The starting design is a helical minibinder of 93 residues, set against the plasmid stabilization protein ParE from Pseudomonadota. Its first helix lies along a strand near the target's N-terminus, while its fourth and fifth helices and the loop between them cover the target's helices.

Target sequence: MTLPYILTRSAAADLRNIVRYSIQTWGEAQCRAYVAQIESAATEVALSKGVFRTRDDLYPGLRVKWVGQHFIFCLPQVGQPALILAILHERMEMVDRLKSRLK

Starting design: NIFLENILEYFREVMKRKGREKSKNAKKILKLLEELKKATSKKEIDKIEKKLSKYLKDETDDDIILNVAIFALANPGASKAFLKFLAKLLNAR

Folding the sequences together gives this model.
Amino acid sequence: MTLPYILTRSAAADLRNIVRYSIQTWGEAQCRAYVAQIESAATEVALSKGVFRTRDDLYPGLRVKWVGQHFIFCLPQVGQPALILAILHERMEMVDRLKSRLK
Amino acid sequence: NIFLENILEYFREVMKRKGREKSKNAKKILKLLEELKKATSKKEIDKIEKKLSKYLKDETDDDIILNVAIFALANPGASKAFLKFLAKLLNAR
């Protein structure tokens, strides 16, 4: 059994920022619930389950899944866990932020 | 939990970048997180969390505290008291 996804270094940093903000703004109980939502959404998009959009205009095969106030960016890989490239707030400039991570 | 393994690998990388991979305190925290990932009983979880709290009280590196907090938030078995303790540590800094 392999992991359905791997967080890239940049995606892990995104998650850290989300957690710090959420604890400060909403407290640990709501942050816990939100982290569970993000984990579930990442698993679903990595396994090609549930609702998500494909943004081939940004990168061939790129999957984008909305969860709460964020978008999860997932790139499936043949024979390997999918990559979670980014977890960006819905108001961020996704094109600019993704280009540097897709290299 | 898939998040937990990804978070542990990132924790190891942070330790390497900070030159803390051989630190006695950091090694104990990492070992306790691995034990917490496997723990299934409330008694075991409480014991591990008490030990983590002891090491975290003296920890000055926000990145280490935050990585432990993310791990605990992603762990369904983590106690509410432990999460409150971690939130208090992060908010005080």
């Amino acid at each position: 059994m392999t992991l359905p996804y791997i967080l890239t270094r940049s995606a892990a940093a995104d998650l850290r920022n989300i957690v710090r903000y959420s604890i400060q703004t909403w407290g640990e109980a709501q942050c816990r619930a939100y982290v569970a939502q993000i984990e579930s959404a990442a698993t679903e998009v990595a396994l090609s389950k549930g609702v998500f959009r494909t943004r081939d205009d940004l990168y061939p095969g790129l999957r984008v899944k909305w969860v709460g106030q964020h978008f999860i960016f997932c790139l499936p890989q043949v024979g390997q866990p999918a990559l979670i490239l980014a977890i960006l707030h819905e108001r961020m400039e996704m094109v600019d932020r993704l280009k540097s991570r897709l290299k | 939990n898939i998040f937990l393994e990804n978070i542990l690998e990132y924790f190891r990388e942070v330790m390497k970048r900070k030159g803390r991979e051989k630190s006695k305190n950091a090694k104990k925290i990492l070992k306790l997180l691995e034990e917490l990932k496997k723990a299934t009983s409330k008694k075991e979880i409480d014991k591990i969390e008490k030990k983590l709290s002891k090491y975290l009280k003296d920890e000055t590196d926000d990145d280490i505290i935050l990585n432990v907090a993310i791990f605990a938030l992603a762990n369904p078995g983590a106690s509410k008291a432990f999460l409150k303790f971690l939130a208090k540590l992060l908010n005080a800094r």

In binder helix 1, F3 sits among target Y5, L7, L15, V35, I38 and E39, and N6 hydrogen-bonds to the target strand. In binder helix 4, D63 forms a salt bridge with target R16, while L66, I70 and L73 supply nonpolar contact. All structures and outcomes here are computed predictions, and none has been tested experimentally.

If the starting design is edited by N6M+P76D+N91S, it is predicted to bind the target much less strongly. Beforehand, binder N6 hydrogen-bonds to the backbone of target L7, the P76 backbone bonds to target R32, and N91 grazes target I23 and Q24. Afterwards the binder cannot be placed reliably. Losing the N6 amide is a plausible cause, though the edits cannot be separated.

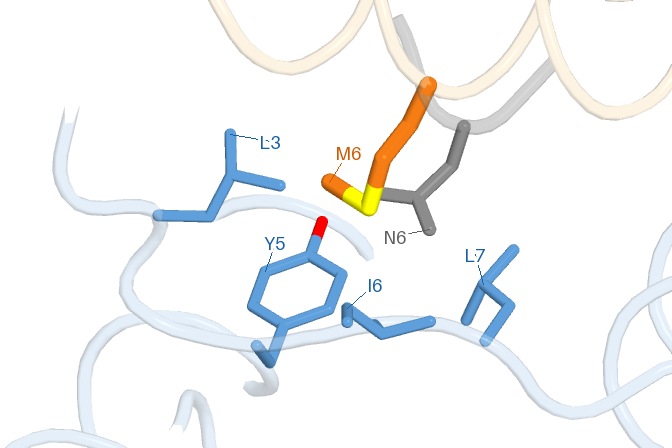
Binder edit N6M, with the old side chain in gray, the new one in orange, and target L3, Y5, I6 and L7 in blue. Only one of the repeated predictions is pictured each time, with dashes for its possible hydrogen bonds; a bond that most other predictions lack is treated as absent in the text.

When you put K84R into the binder, predicted affinity for the target holds about level. Lysine and arginine at this helix 5 position both rest against target E28, so one long, positive side chain appears to serve as well as the other. The edit is not kept.

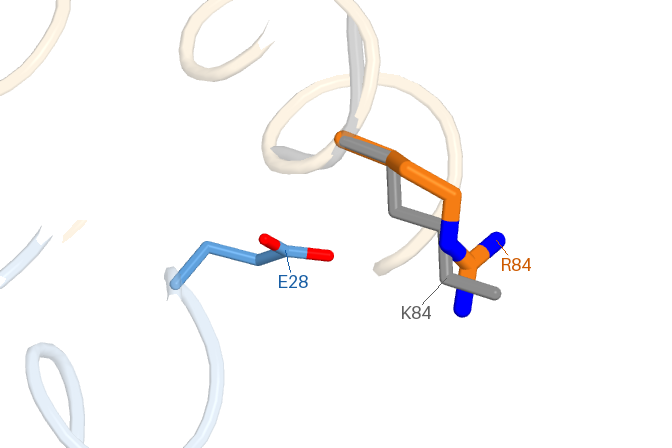
Binder edit K84R beside target E28.

N6D+G77Q+L83I probably impairs binding. Binder D6 retains the hydrogen bond to the target L7 backbone and the contact with target I6, but no longer packs against L7. Q77 loses glycine's faint contact with target R32, and I83 meets target E28 and R32 as leucine does. A poorer fit along the strand may contribute, but no edit is isolated. The starting design remains the running best.

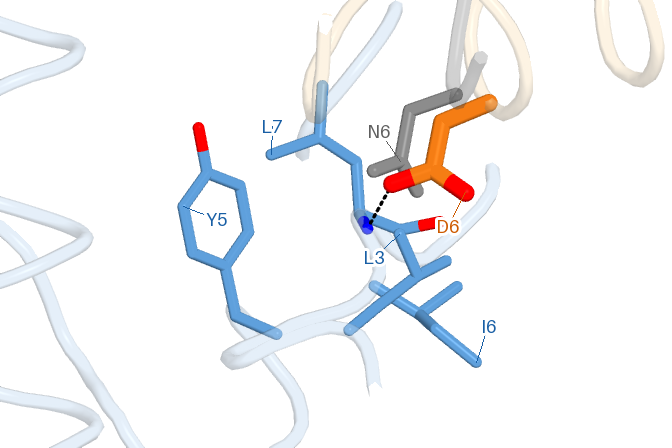
Binder edit N6D with target L3, Y5, I6 and L7.

F3Y, within the binding region, is predicted to strongly disfavor binding. Binder F3 occupies a largely nonpolar site that includes target L7, L15, V35 and I38, whereas the tyrosine design has no dependable placement. The only addition is a hydroxyl, which suggests that the site lacks the room or the hydrogen-bond partner it needs.

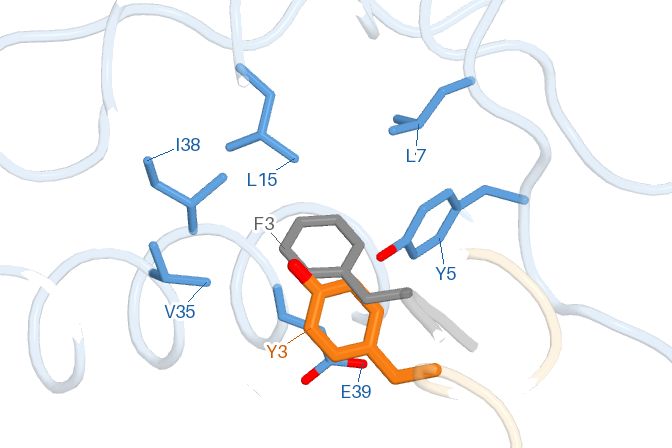
Binder edit F3Y among target Y5, L7, L15, V35, I38 and E39.

The complex formed by the target and the binder bearing L73F is likely tighter than with the running best. Leucine at this helix 4 position touches target V19, C31 and R32. Phenylalanine keeps the last two and reaches target I23 and E28 in place of V19, while binder I7 gains contact with target L15. The larger ring seems to span the target's helical surface more fully. L73F is carried forward.

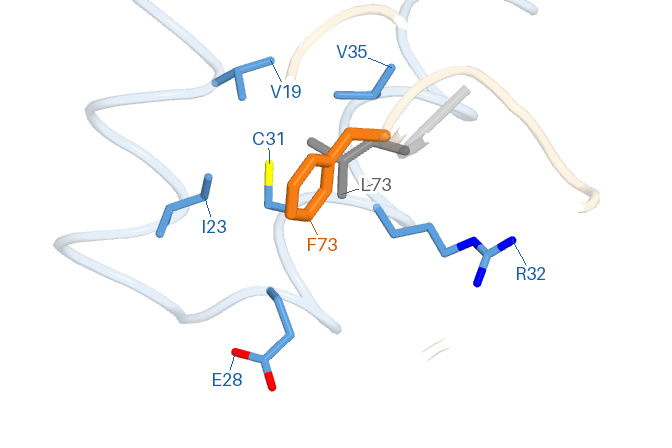
Binder edit L73F with target V19, I23, E28, C31, R32 and V35.

F3I in the binder is expected to lower affinity sharply. In the running best, F3 contacts target Y5, L7, L15 and E39, but isoleucine reaches only L15 and E39. Both strand contacts disappear, so being nonpolar is apparently not enough here, and the reach and flat shape of the ring probably matter too.

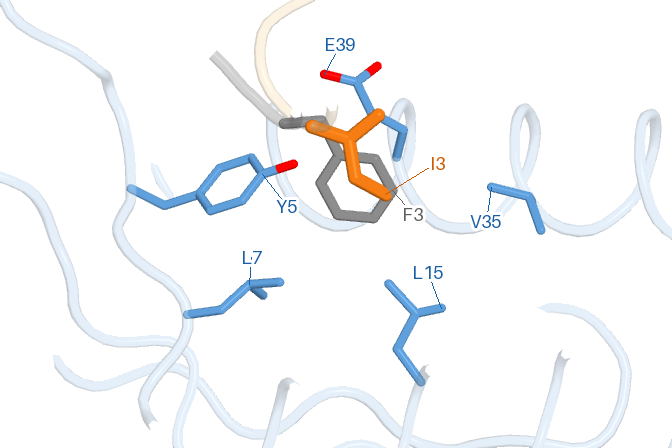
Binder edit F3I with target Y5, L7, L15, V35 and E39.

If the binder is edited by R17W, it is predicted to bind far less strongly. Binder R17, in helix 1, lies near the similarly charged target R9. Tryptophan removes that repulsion but finds no lasting contact. Elsewhere, binder I70 replaces I7 against target L15, and binder L90 gains a backbone hydrogen bond to target R20. These changes do not explain so large a loss.

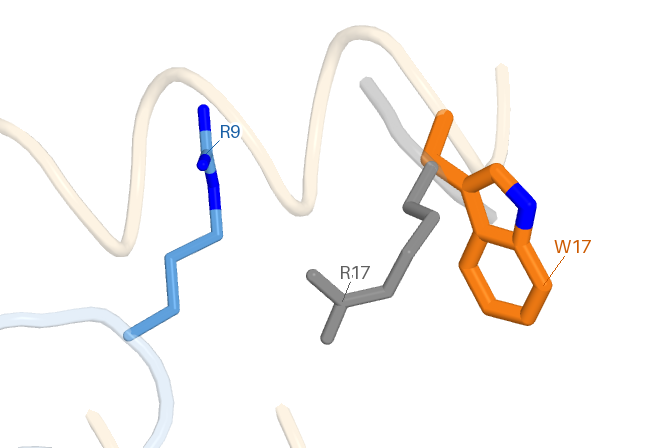
Binder edit R17W with target R9.

When you put D63L+N75S+L83K into the binder, modelled affinity falls steeply. In the running best, D63 pairs with target R16, while the N75 backbone and the L83 side chain meet target R32. The edited binder has no trustworthy bound arrangement. Leucine cannot make the salt bridge, and lysine would bring a positive charge near R32, so either could contribute.

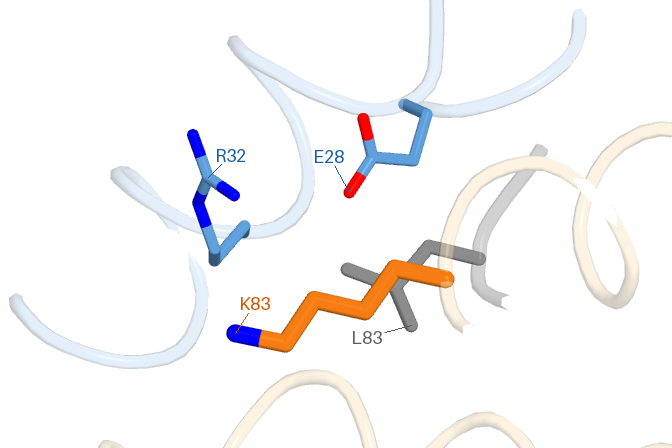
Binder edit L83K with target E28 and R32.

N67F probably impairs binding severely. Binder N67, in helix 4, only brushes target R16, and with phenylalanine there the complex is too uncertain to read contacts from. A rigid, bulky ring may not fit beside the arginine. The running best still carries L73F alone.

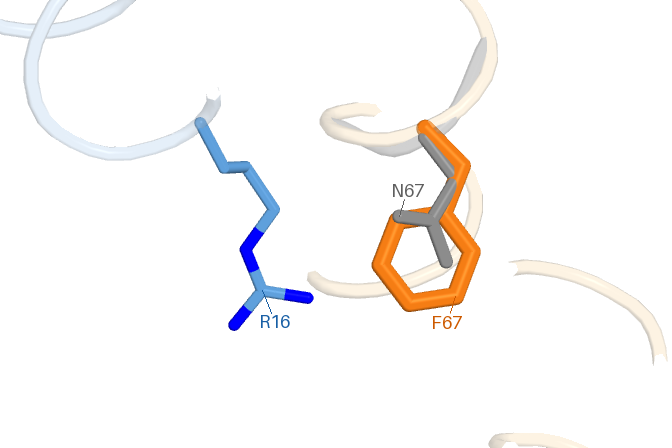
Binder edit N67F near target R16, with the variant laid onto the earlier design's pose.

I70V+F73M+N91D has a roughly neutral influence on predicted binding. Binder V70 keeps target R16 and V19 and adds L15, while M73 covers target I23, E28, C31 and R32 just as the ring does. D91 gives up only marginal contact. Positions 70 and 73 seem to accept these nonpolar alternatives, at least together, but the edits are not adopted.

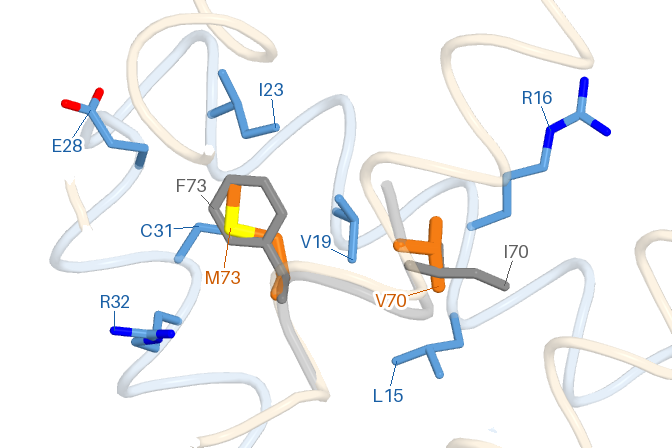
Binder edits F73M and I70V with target L15, R16, V19, I23, E28, C31 and R32.

The complex with the binder bearing Y10V+F73R+L83Y is likely far looser than with the running best. Before the edits, binder Y10 covers target R9, A12, A13 and R16, and both F73 and L83 touch target R32. Afterwards no reliable binding mode emerges. Arginine at 73 would put a charge into a partly nonpolar site next to R32, and valine has less reach than tyrosine, but the blame cannot be assigned.

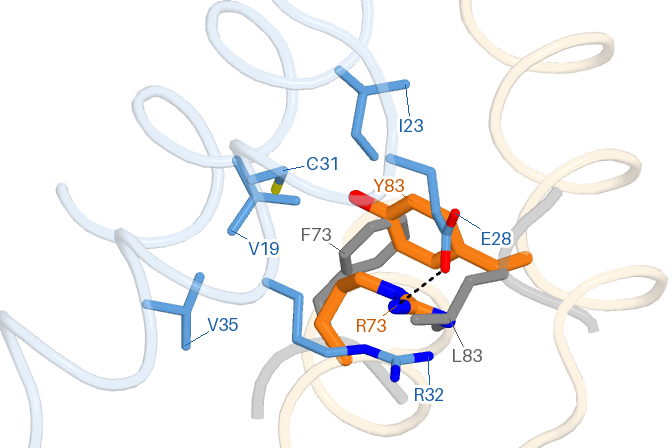
Binder edits F73R and L83Y with target V19, I23, E28, C31, R32 and V35.

I2Y in the binder is expected to raise affinity for the target. At the start of helix 1, tyrosine keeps isoleucine's contacts with target L3, P4 and Y5, and adds target T43 and a backbone hydrogen bond to target E39. Binder N1 now touches E39 too, and binder F3 gains a backbone hydrogen bond to target Y5. The larger side chain appears to seat this end of the helix more firmly. I2Y joins L73F in the running best.

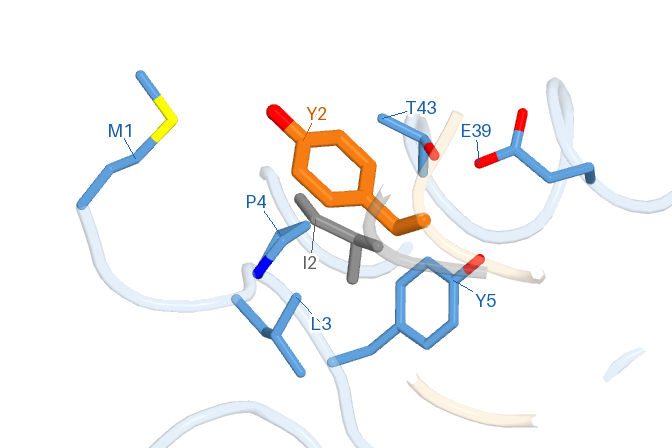
Binder edit I2Y with target M1, L3, P4, Y5, E39 and T43.

If this binder is edited by L66V, it is predicted to bind much less strongly. Both side chains touch target R16 from helix 4. Binder Y10 loses its contact with R16, while binder I70 gains target L15. The contacts hardly account for the size of the drop, though valine's shorter reach and lower helix propensity may play a part.

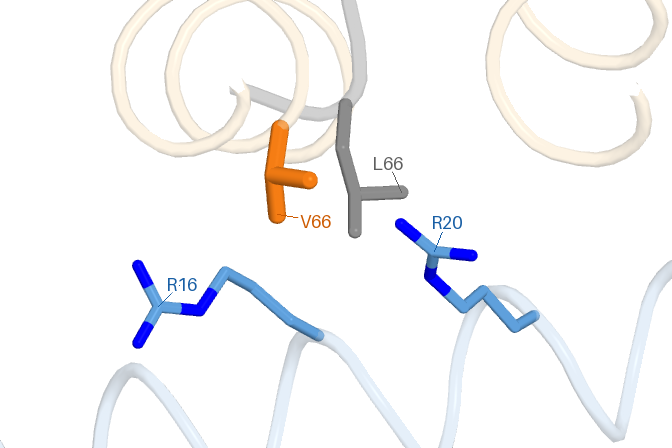
Binder edit L66V with target R16 and R20.

When you put Y10Q+N67M+L83W into the binder, computed affinity rises. Binder Q10 stays against target A12 and trades tyrosine's contacts with target R9 and R16 for a hydrogen bond to the target L7 backbone. M67 lies against R16, which asparagine only skims, perhaps because a flexible chain fits where phenylalanine may not. W83 adds target E28 to the existing contact with target R32.

Elsewhere, binder D62 gains a salt bridge with target R20, I70 touches target L15, and F73 makes a backbone hydrogen bond to R32. Binder N1 and Y2 lose their links to target E39, and F3 stops packing against target Y5. The gain belongs to the three edits as a set, and all are carried forward.

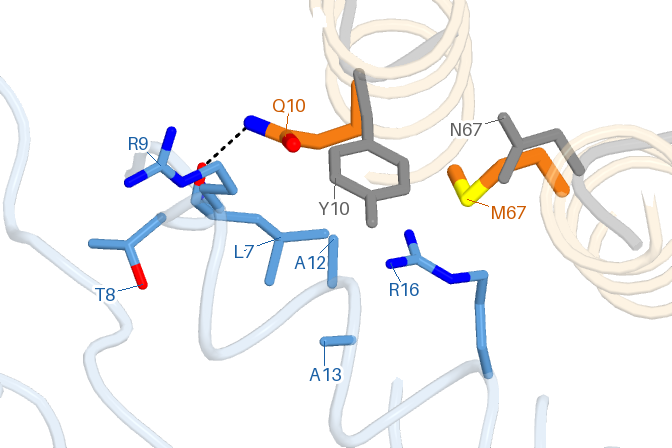
Binder edits Y10Q and N67M with target L7, T8, R9, A12, A13 and R16.

L66D probably impairs binding greatly. Aspartate keeps leucine's contacts with target R16 and R20 and forms salt bridges with both, and some contacts at the start of binder helix 1 return. However, binder D62 loses its bridge to R20, M67 leaves R16, and F73 leaves target V35. With D62 and D63 nearby, another acid may simply compete for the same arginines. Taken with L66V, this suggests that leucine's nonpolar bulk is what suits the position.

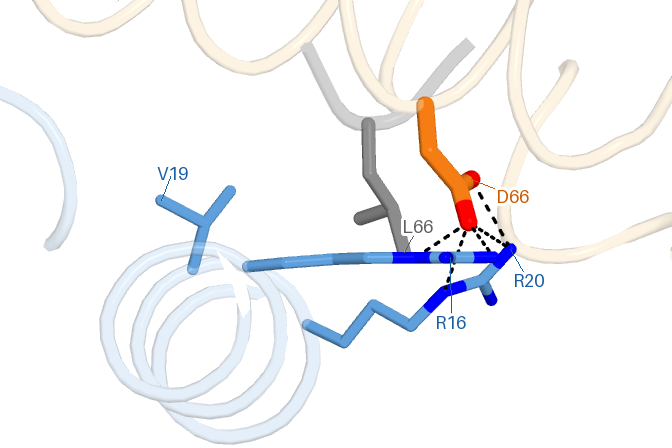
Binder edit L66D with target R16, V19 and R20.

N6E is predicted to strongly disfavor binding to the target. In the running best, binder N6 hydrogen-bonds to the backbones of both target Y5 and L7. Glutamate keeps the L7 bond but loses Y5, and binder F3 loses its own bond to Y5 and its contact with target L15. An amide can both donate and accept hydrogen bonds at a strand edge, whereas a carboxylate only accepts. That explanation would also fit the designs containing N6D and N6M.

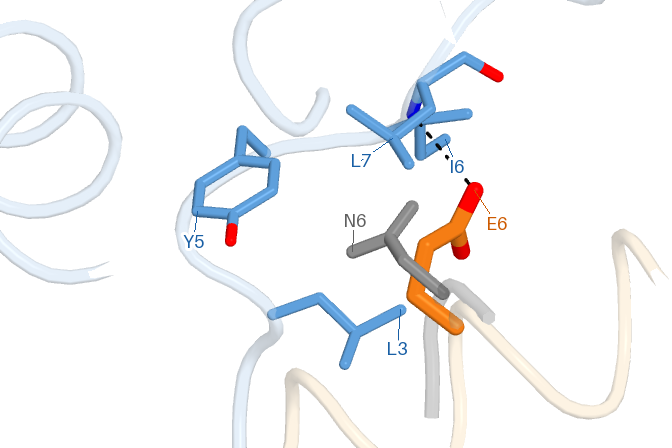
Binder edit N6E with target L3, Y5, I6 and L7.

The complex with the binder bearing Q10N+R17E+F73M is likely much looser than with the running best. The shorter N10 no longer bonds to the target L7 backbone, and M73 loses the ring's contacts with target V19, E28 and V35. E17 turns the repulsion with target R9 into a salt bridge, while binder F3 exchanges its backbone bond for packing against target Y5, L7 and V35. The losses at 10 and 73 may outweigh the new charge pair, but no edit is tested alone.

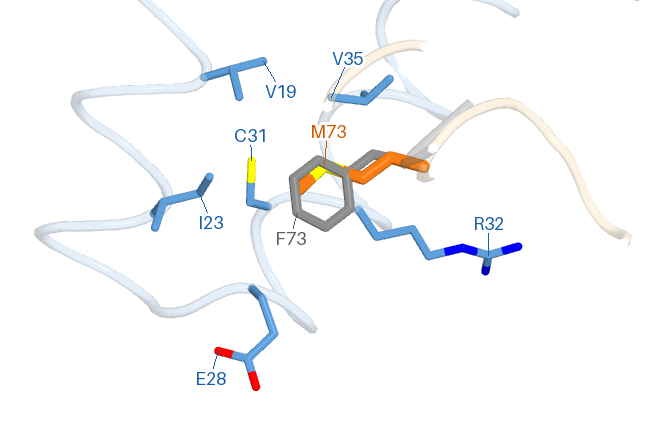
Binder edit F73M with target V19, I23, E28, C31, R32 and V35.

K84H in the binder is expected to leave affinity essentially intact. Histidine hydrogen-bonds to target E28, where lysine only rests against it, and binder A87 takes over from W83 in touching that glutamate. The changes seem to balance, and the edit is not kept.

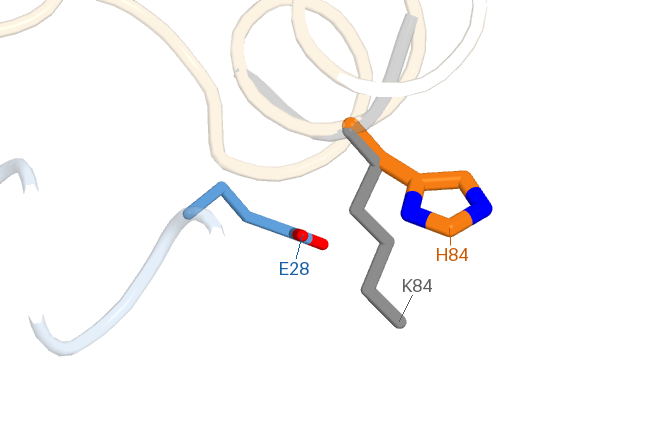
Binder edit K84H beside target E28.

The best design overall carries I2Y+Y10Q+N67M+L73F+L83W. It is predicted to bind far better than the starting design, and its interface is modelled with confidence.

Final design: NYFLENILEQFREVMKRKGREKSKNAKKILKLLEELKKATSKKEIDKIEKKLSKYLKDETDDDIILMVAIFAFANPGASKAFWKFLAKLLNAR

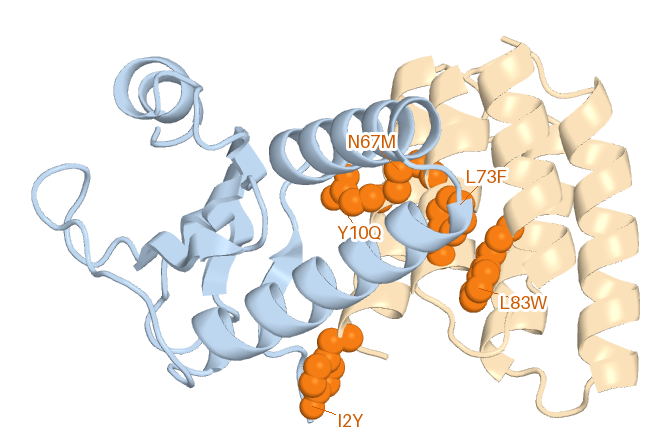
The whole final complex, with the target in pale blue, the binder in pale orange and the side chains that differ from the start as orange spheres.

Along the target strand, the predictions favor a binder with tyrosine at 2, phenylalanine at 3 and asparagine at 6, combining aromatic packing with hydrogen bonds to the target backbone. Across the target helices, they favor leucine at binder 66 against target R16 and R20, with binder D62 and D63 supplying the opposite charges. They also favor a branched nonpolar residue at 70 and phenylalanine at 73, reaching between target I23 and R32. Glutamine at binder 10, methionine at 67 and tryptophan at 83 are favored as a group, while 84 accepts lysine, arginine or histidine.

The predictions argue against adding a hydroxyl or removing the ring at binder 3, replacing the amide at 6, shortening or charging 66, and placing tryptophan at 17 or phenylalanine at 67. Although this face of the target is rich in arginine, they do not favor new salt bridges that come at the cost of existing packing or backbone hydrogen bonds.